An antibody Fv against a Streptomyces LexA domain protein

The surface covered by this antibody consisted of short helical stretches and adjoining loops, where nonpolar side chains and exposed backbone lay among charged groups. It belonged to a LexA repressor DNA-binding domain-containing protein from Streptomyces, and the sequence used may be a single domain. All structures and binding effects described here were predicted, and none was measured.

Target sequence: MGGRAVMLIPHRTPDVEETMLPPDYQRIVAAVRQAARPVMARQVGEMLGVDVSVRAKLEPLRGRLVNRGWLRKLPDGRFTTRL

Starting Fv: VH: EVQLVESGGGLVQPGGSLRLSCAASGYTFSRYWMNWVRQAPGKGLEWVGMINPLLDIRRYNQKFKDRFTISVDKSKNTLYLQMNSLRAEDTAVYYCARGVSINARSGFGYWGQGTLVTVSS VL: DIQMTQSPSSLSASVGDRVTITCRASKTISNYLAWYQQKPGKAPKLLIYSASTLQSGVPSRFSGSGSGTDFTLTISSLQPEDFATYYCQQSASLPWTFGQGTKVEIK

Predicted structure:
């Protein structure tokens, strides 16, 4: 399980650049970064132009980005790239 | 002020190709979804597709995906629609449009004037 | 594809009348619905987005309501400049689709 997570995306460290993420993860990070304020999960799907019916497929990607330090999830459930 | 100006429409024979341009100004071009929408004479509106220049994402109405390609030149703030294998039913006014916000679902708040494409022998 | 069906296809009304146009989606679209006005020879103009949010610069006589599959555009007191064709559009499921339009004629 941990080996598969590492093979999918790396933890954020000073020597790991965002361009090392797979494209779908890069797009999620870019969408959150360009927002003027922290965004809800629904807004991430809206910014990426995905169908409402597939919005749930973004949840595991966002979760891995949070767990690996690329996103921060605020207490109210919103996401930001700012630490 | 946001301005969108289409160009490149004209008369083309069936099976031909045409590239439309949409020159954009007055906003940060790369941040917004840009859309192509067409309207056949006397008919309703039909969404062709969209592109997000920053996110490098393209979405197409599957009806067109094999014949039409959406692209951008960010250095010129210009959106393109490449149309190949044109048919008579592609005759329409083509509009470019930008959403009210950076989200793809929030309605098209800004439109160009449209450019006419006529596919006829 | 989600089909958007507008009713009526056309109507005639007098200045000052309350006008109601409906739009029905073939599947739920939550509140991802926009309304446009289009005059002959012109590009569409956005009136309402997210089912009920009035676009900046649009007169308050225009309002939108509904969610799910059934949506309504209301013009509370029709004005001469409201002669146009009105379209609804969904943005819940790709491809985005428009209704067939409703032509409003002023008597």
């Amino acid at each position: 399980m941990g080996g598969r997570a590492v093979m999918l995306i790396p933890h954020r460290t000073p020597d790991v650049e965002e361009t090392m993420l797979p494209p779908d993860y890069q797009r999620i990070v870019a969408a959150v970064r360009q927002a003027a304020r922290p965004v809800m999960a629904r807004q991430v799907g809206e910014m990426l132009g995905v169908d409402v019916s597939v919005r749930a497929k973004l949840e595991p990607l966002r979760g891995r980005l949070v767990n690996r330090g690329w996103l921060r999830k605020l207490p109210d459930g919103r996401f930001t790239t700012r630490l | 002020e946001v301005q969108l100006v289409e160009s490149g429409g004209g008369l083309v024979q069936p099976g031909g190709s045409l590239r439309l341009s949409c020159a954009a100004s007055g906003y940060t071009f790369s941040r917004y979804w840009m859309n192509w929408v067409r309207q056949a004479p006397g008919k309703g509106l039909e969404w062709v597709g969209m592109i997000n220049p920053l996110l490098d994402i393209r979405r197409y109405n599957q009806k067109f995906k094999d014949r039409f390609t959406i692209s951008v030149d960010k250095s010129k703030n210009t959106l393109y629609l490449q149309m190949n294998s044109l048919r008579a039913e592609d005759t329409a006014v083509y509009y470019c449009a930008r959403g009210v916000s950076i989200n793809a679902r929030s309605g098209f708040g800004y439109w160009g004037q449209g450019t006419l494409v006529t596919v006829s022998s | 594809d989600i089909q958007m069906t507008q009713s009526p296809s056309s109507l005639s009304a007098s200045v000052g009348d309350r006008v109601t146009i409906t739009c029905r989606a073939s599947k739920t679209i939550s509140n991802y619905l926009a309304w446009y006005q289009q005059k002959p020879g012109k590009a569409p103009k956005l009136l309402i987005y997210s089912a009920s949010t009035l676009q900046s610069g649009v007169p308050s006589r225009f309002s939108g309501s509904g969610s799910g599959t059934d949506f309504t555009l209301t013009i509370s007191s029709l004005q001469p400049e409201d002669f146009a064709t009105y379209y609804c559009q969904q943005s819940a499921s790709l491809p985005w689709t428009f209704g067939q339009g409703t032509k409003v004629e002023i008597k």

Numbering is sequential along each chain. Antibody residues are marked VH or VL, and unmarked residues belong to the target. Initially, the first two VH binding loops covered Arg27, Ala30, Ala31, Gln34 and Met47 to Gly49. The third reached Glu46, while VL met Glu46, Asp51, Val52 and Arg55. Each candidate was made from, and compared with, the best design so far, called the reference.

The first candidate carried VH Arg105Ser, replacing an arginine that lay against Glu46 and hydrogen-bonded to the Val50 backbone. The predicted gain was large, and it became the reference. Serine only grazed Glu46 and Arg55, while VL Ser93 gained a hydrogen bond to Asp51. Removing a bulky cation near Arg55 may have relieved crowding or repulsion.

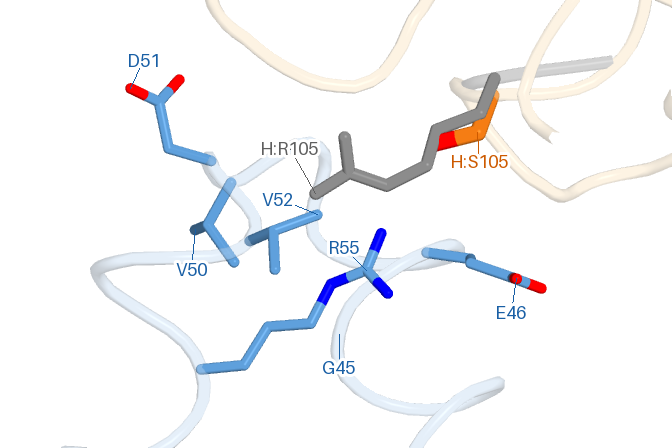
VH Arg105Ser is shown near Glu46, Val50 and Arg55, with the old side chain gray, the new one orange and target residues blue. These views use one predicted model apiece and draw its polar contacts as dashes; the text goes by what most predictions agree on, which may be fewer bonds.

The next candidate combined VH Ile57Tyr, VL Tyr32Asp and VL Leu94His. The isoleucine had rested on Arg27 and Leu48, and the leucine's backbone had bonded to Asp51. VL Tyr32 had hydrogen-bonded to Arg42, Glu46 and Arg55 and touched Val52. This candidate greatly underperformed in silico. No reliable binding arrangement emerged, so contacts could not apportion the loss.

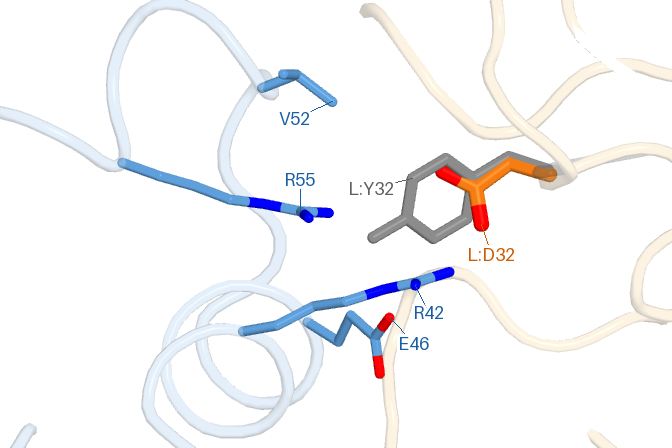
VL Tyr32Asp is overlaid on the earlier design's pose beside Arg42, Glu46, Val52 and Arg55.

VL Tyr32Trp was paired with VL Leu94His, altering the same tyrosine and the leucine beside Asp51. The predicted effect was strongly negative. Histidine added a hydrogen bond to Asp51, but tryptophan merely leaned on Glu46. The loss of the tyrosine's polar bonds probably dominated.

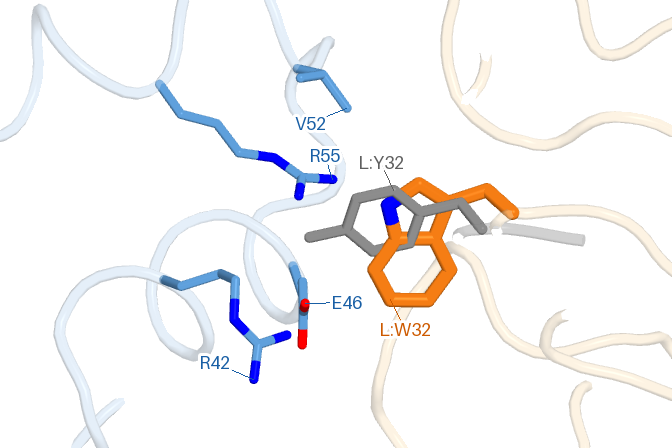
VL Tyr32Trp is shown with Arg42, Glu46, Val52 and Arg55.

VH Ala104Val enlarged a residue bonded to Glu46 backbone to backbone. The candidate was expected to be a weaker binder. Valine kept that bond and pressed against Glu46 and Gly49, but Glu46 lost its hydrogen bonds to VH Asn103 and VL Tyr32 and engaged VH Ser105 instead. The branched side chain may have disturbed the arrangement around this glutamate.

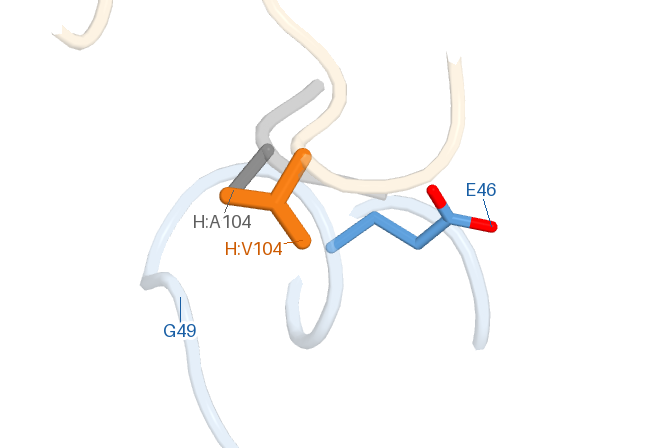
VH Ala104Val appears beside Glu46 and Gly49.

VH Ile102Leu and VH Asn103Val came together. The isoleucine had touched Gln34 and Met47, and the asparagine had hydrogen-bonded to Glu46. Predicted binding was about unchanged, and the reference stood. Leucine kept the same partners, while valine lay against Glu46 and Met47. Nonpolar contact perhaps offset the lost hydrogen bonds, which included that of VL Ser93 to Asp51.

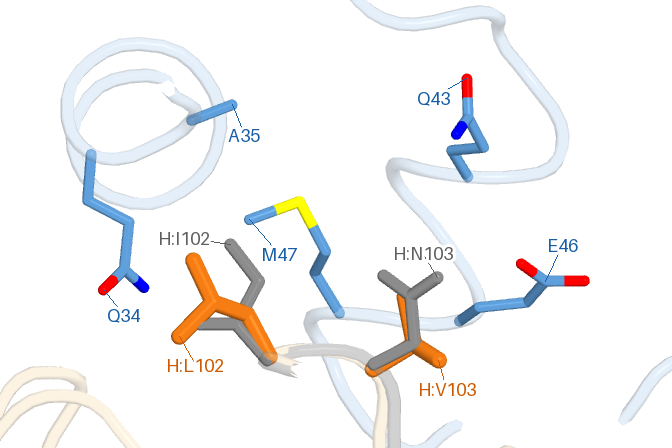
VH Ile102Leu and VH Asn103Val are shown near Gln34, Glu46 and Met47.

VL Tyr32Asp alone replaced the ring that linked Arg42, Glu46 and Arg55. The result was a predicted loss. Aspartate formed a salt bridge with Arg42 but brought negative charge close to Glu46, and VL backbone bonds to Asp51 and Val52 disappeared. Repulsion and the missing ring plausibly outweighed the new ion pair.

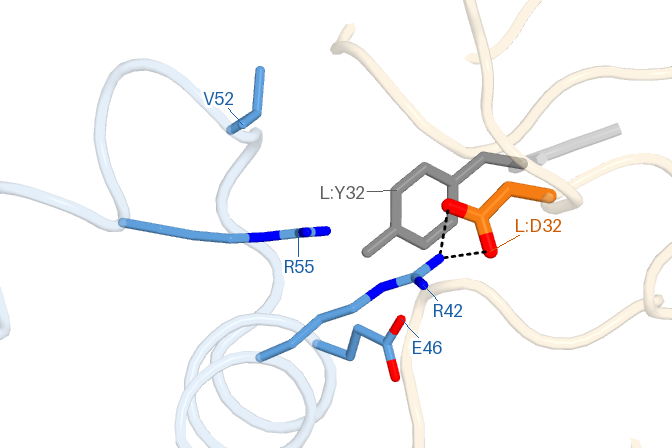
VL Tyr32Asp is drawn among Arg42, Glu46, Val52 and Arg55.

Another candidate joined VH Leu55Trp, VH Ile102Thr and VH Asn103Ile. The leucine had covered Ala30 and Ala31, with its backbone bonded to Arg27, and the other two had met Gln34, Glu46 and Met47. Much weaker binding was predicted. The complex could not be modelled with confidence, leaving the cause unresolved.

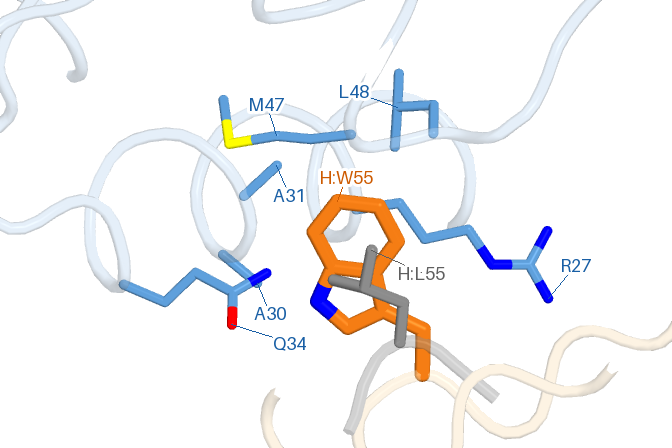
VH Leu55Trp is superimposed on the earlier design's pose near Arg27, Ala30 and Ala31.

VL Tyr32Trp was then made by itself, removing the phenol that served Arg42, Glu46 and Arg55. It underperformed in silico by a wide margin. Only contact with Glu46 remained, suggesting that a larger ring without a hydroxyl could not satisfy this charged cluster.

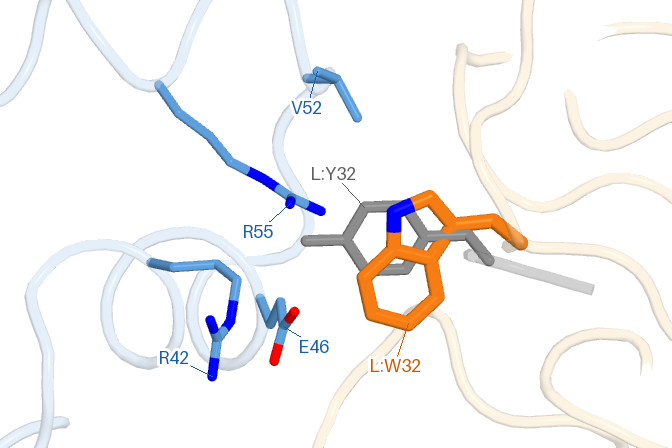
VL Tyr32Trp appears with Arg42, Glu46, Val52 and Arg55.

VH Trp33Met replaced an indole that lay across Met47, Leu48 and Gly49 and hydrogen-bonded to the Met47 backbone. A large predicted loss followed, with no dependable placement of the antibody. Flexible methionine offers neither a flat face nor a ring NH donor, which probably mattered against this exposed backbone.

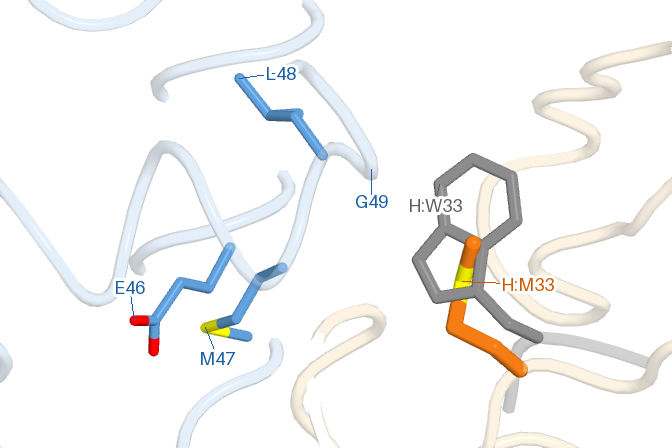
VH Trp33Met is shown beside Met47, Leu48 and Gly49.

VL Tyr32Ile put an aliphatic group in place of the tyrosine bonded to Arg42, Glu46 and Arg55. The predicted effect was negative. Isoleucine scarcely reached Arg42 and Glu46, and VL Ser93 lost its bond to Asp51. Nonpolar bulk alone apparently did not suit the site.

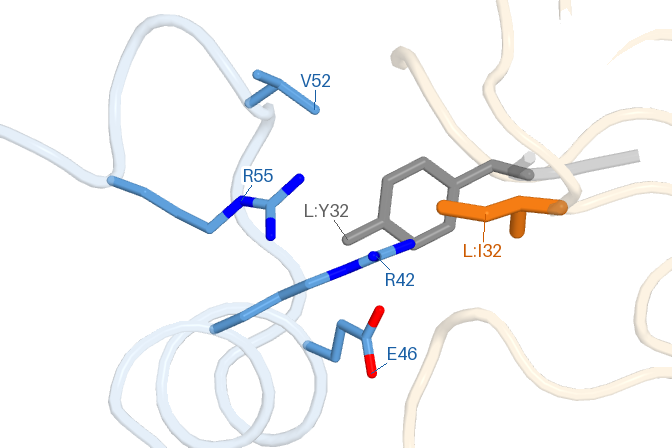
VL Tyr32Ile is drawn with Arg42, Glu46, Val52 and Arg55.

VH Asn52Gln lengthened a residue in marginal contact with Met47. The candidate roughly matched the reference in silico and was not kept. Glutamine only brushed Gln34, so neither amide seemed to contribute much.

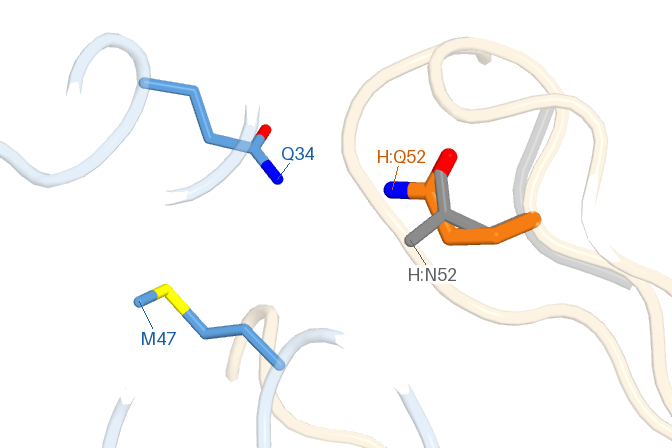
VH Asn52Gln appears near Gln34 and Met47.

VL Tyr32Trp was next combined with VL Ala92Val and VL Ser93His. Besides the tyrosine's network, this involved an alanine bonded backbone to backbone with Val52 and a serine bonded to Asp51. The candidate was expected to be a far weaker binder. Valine and histidine both touched Val52, but the serine's bond was gone and tryptophan again met only Glu46, likely the main cost.

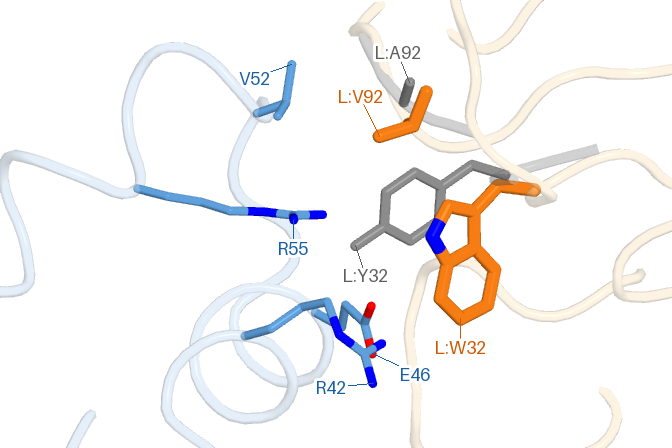
VL Tyr32Trp and VL Ala92Val are shown with Arg42, Glu46, Val52 and Arg55.

VH Ala104Ser and VL Leu94Lys changed residues whose backbones bonded to Glu46 and Asp51, respectively. This candidate outperformed the reference in silico and replaced it. Serine added a hydrogen bond to the Glu46 backbone. Lysine formed a salt bridge with Asp51 and bonded to the Gly49 backbone, while VH Arg59 released Leu48 and Gly49. Either new side chain could have supplied the gain.

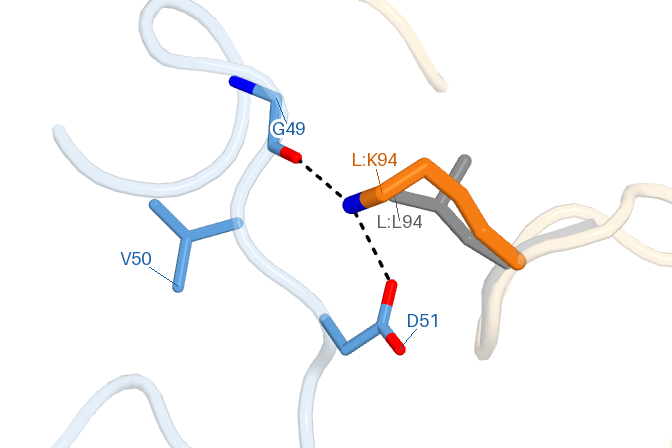
VL Leu94Lys is drawn beside Gly49, Val50 and Asp51.

On this background, VL Tyr32Trp replaced a tyrosine that bonded to Glu46 and Arg55 and touched Val52. The predicted loss was again large. Tryptophan lay against Arg42 and Glu46 without hydrogen bonding, consistent with a need for the hydroxyl.

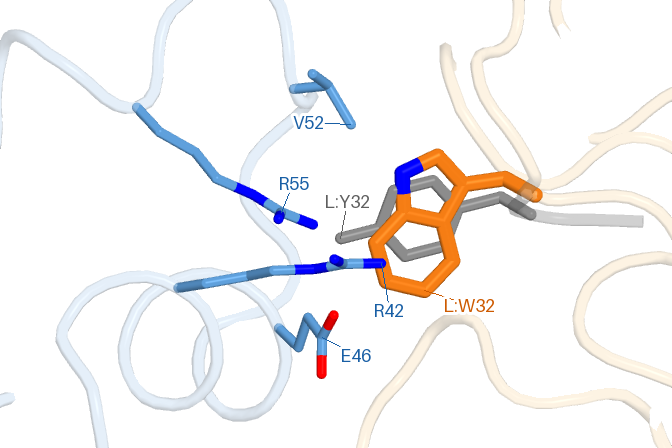
VL Tyr32Trp is shown among Arg42, Glu46, Val52 and Arg55.

VL Lys94Ser removed the side chain that reached Asp51 and Gly49. The predicted effect was about neutral, and the reference retained lysine. Serine preserved the backbone bond to Asp51, and VH Arg59 regained the Leu48 and Gly49 backbone. That exchange may have compensated for the salt bridge.

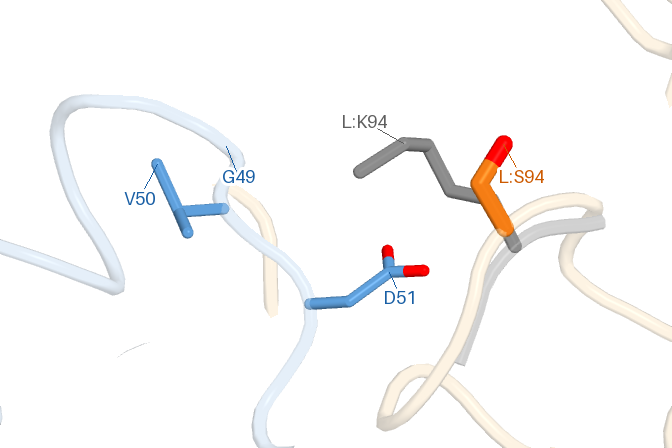
VL Lys94Ser appears with Gly49, Val50 and Asp51.

VH Asp56Asn, VH Asn103Leu and VH Ser105Ala followed. The aspartate's backbone had bonded to Arg27, the asparagine had rested on Glu46 and Met47, and the serine had skimmed Glu46 and Arg55. No clear predicted gain or loss resulted, and the changes were dropped. Leucine met Ala35 and Met47, possibly balancing the loss of the Arg27 bond and of the bonds from VH Ser104 to Glu46.

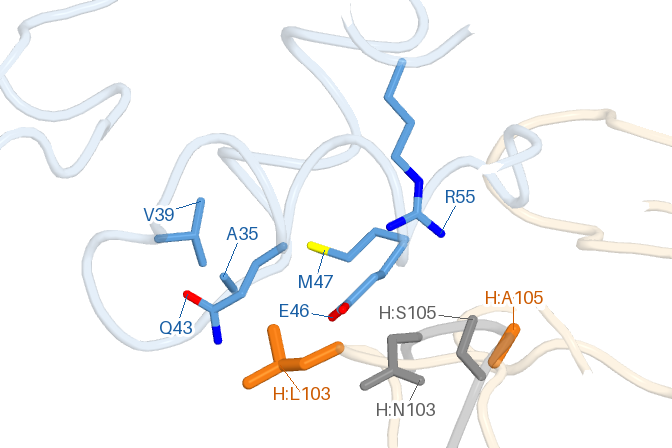
VH Asn103Leu and VH Ser105Ala are shown near Ala35, Glu46, Met47 and Arg55.

VH Gly99Leu, VH Asn103Phe and VL Lys94Ser were introduced together. The glycine had no persistent target contact, the asparagine touched Glu46 and Met47, and the lysine paired with Asp51. Expected to be a stronger binder, this candidate became the reference. Phenylalanine spread across Val39, Gln43, Glu46 and Met47, VH Ile102 reached Ala35, and VH Arg59 recovered its bonds, although VH Ser104 lost its side-chain bond. The ring's broader coverage was a plausible cause, but it was not isolated, and VH Leu99 could have acted indirectly despite making no steady contact.

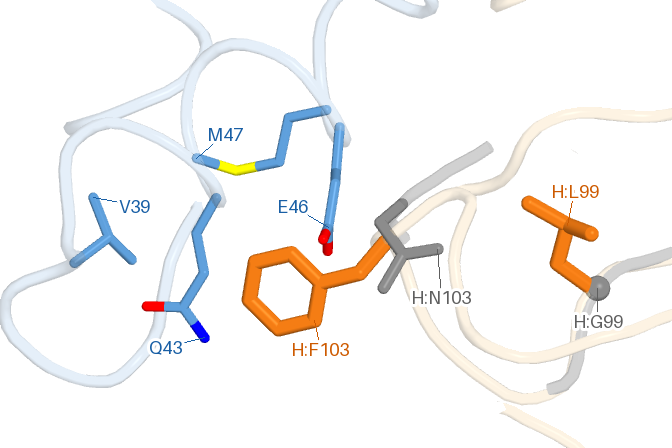
VH Asn103Phe and VH Gly99Leu are drawn with Val39, Gln43, Glu46 and Met47.

VH Ser101Gly, VH Phe103Leu and VH Ser104Gly altered, respectively, a serine with no lasting target contact, that broadly seated ring, and a serine against Glu46. The candidate underperformed in silico. Leucine kept Gln43, Glu46 and Met47 but missed Val39, and VH Gly104 retained only the backbone bond. Reduced coverage or a more flexible loop could have been responsible.

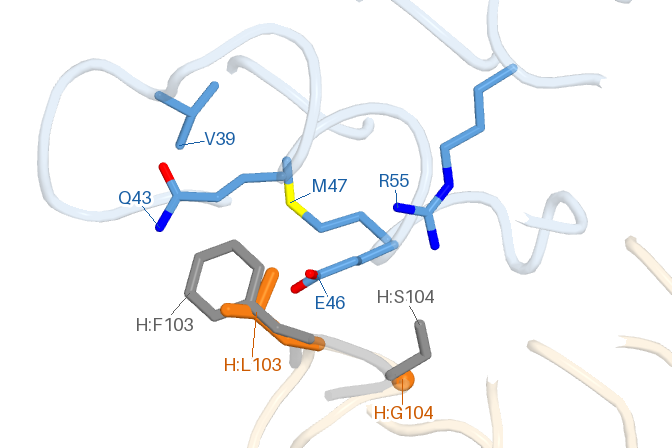
VH Phe103Leu and VH Ser104Gly appear near Val39, Gln43, Glu46 and Met47.

The best design overall carried VH Gly99Leu, VH Asn103Phe, VH Ala104Ser, VH Arg105Ser and VL Leu94Ser. Its interface was modelled with confidence, and it was expected to be a much stronger binder than the starting Fv.

Final Fv: VH: EVQLVESGGGLVQPGGSLRLSCAASGYTFSRYWMNWVRQAPGKGLEWVGMINPLLDIRRYNQKFKDRFTISVDKSKNTLYLQMNSLRAEDTAVYYCARLVSIFSSSGFGYWGQGTLVTVSS VL: DIQMTQSPSSLSASVGDRVTITCRASKTISNYLAWYQQKPGKAPKLLIYSASTLQSGVPSRFSGSGSGTDFTLTISSLQPEDFATYYCQQSASSPWTFGQGTKVEIK

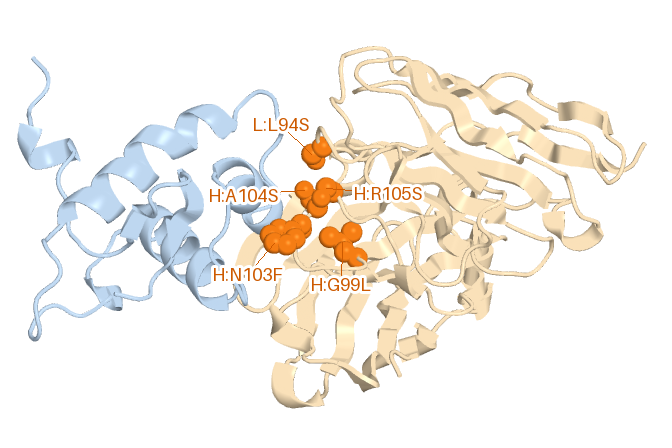
The whole final complex is shown with the target pale blue, the binder pale orange and the side chains that differ from the start as orange spheres.

Taken together, the predictions favored two aromatic anchors able to hydrogen-bond: VL Tyr32 at Glu46 and Arg55, and VH Trp33 along Met47 to Gly49. Around Glu46 they favored a small residue over arginine at VH 105, alanine or serine at VH 104 and, on evidence from combined changes, phenylalanine at VH 103 reaching Val39. Aliphatic residues at VH 55, 57 and 102 covered the neighbouring helical surface, though none was varied alone. VL 92 and 94 held Val52 and Asp51 through backbone bonds, and a salt bridge to Asp51 appeared optional. The predictions argued against tryptophan, aspartate or isoleucine at VL 32, methionine at VH 33 and valine at VH 104.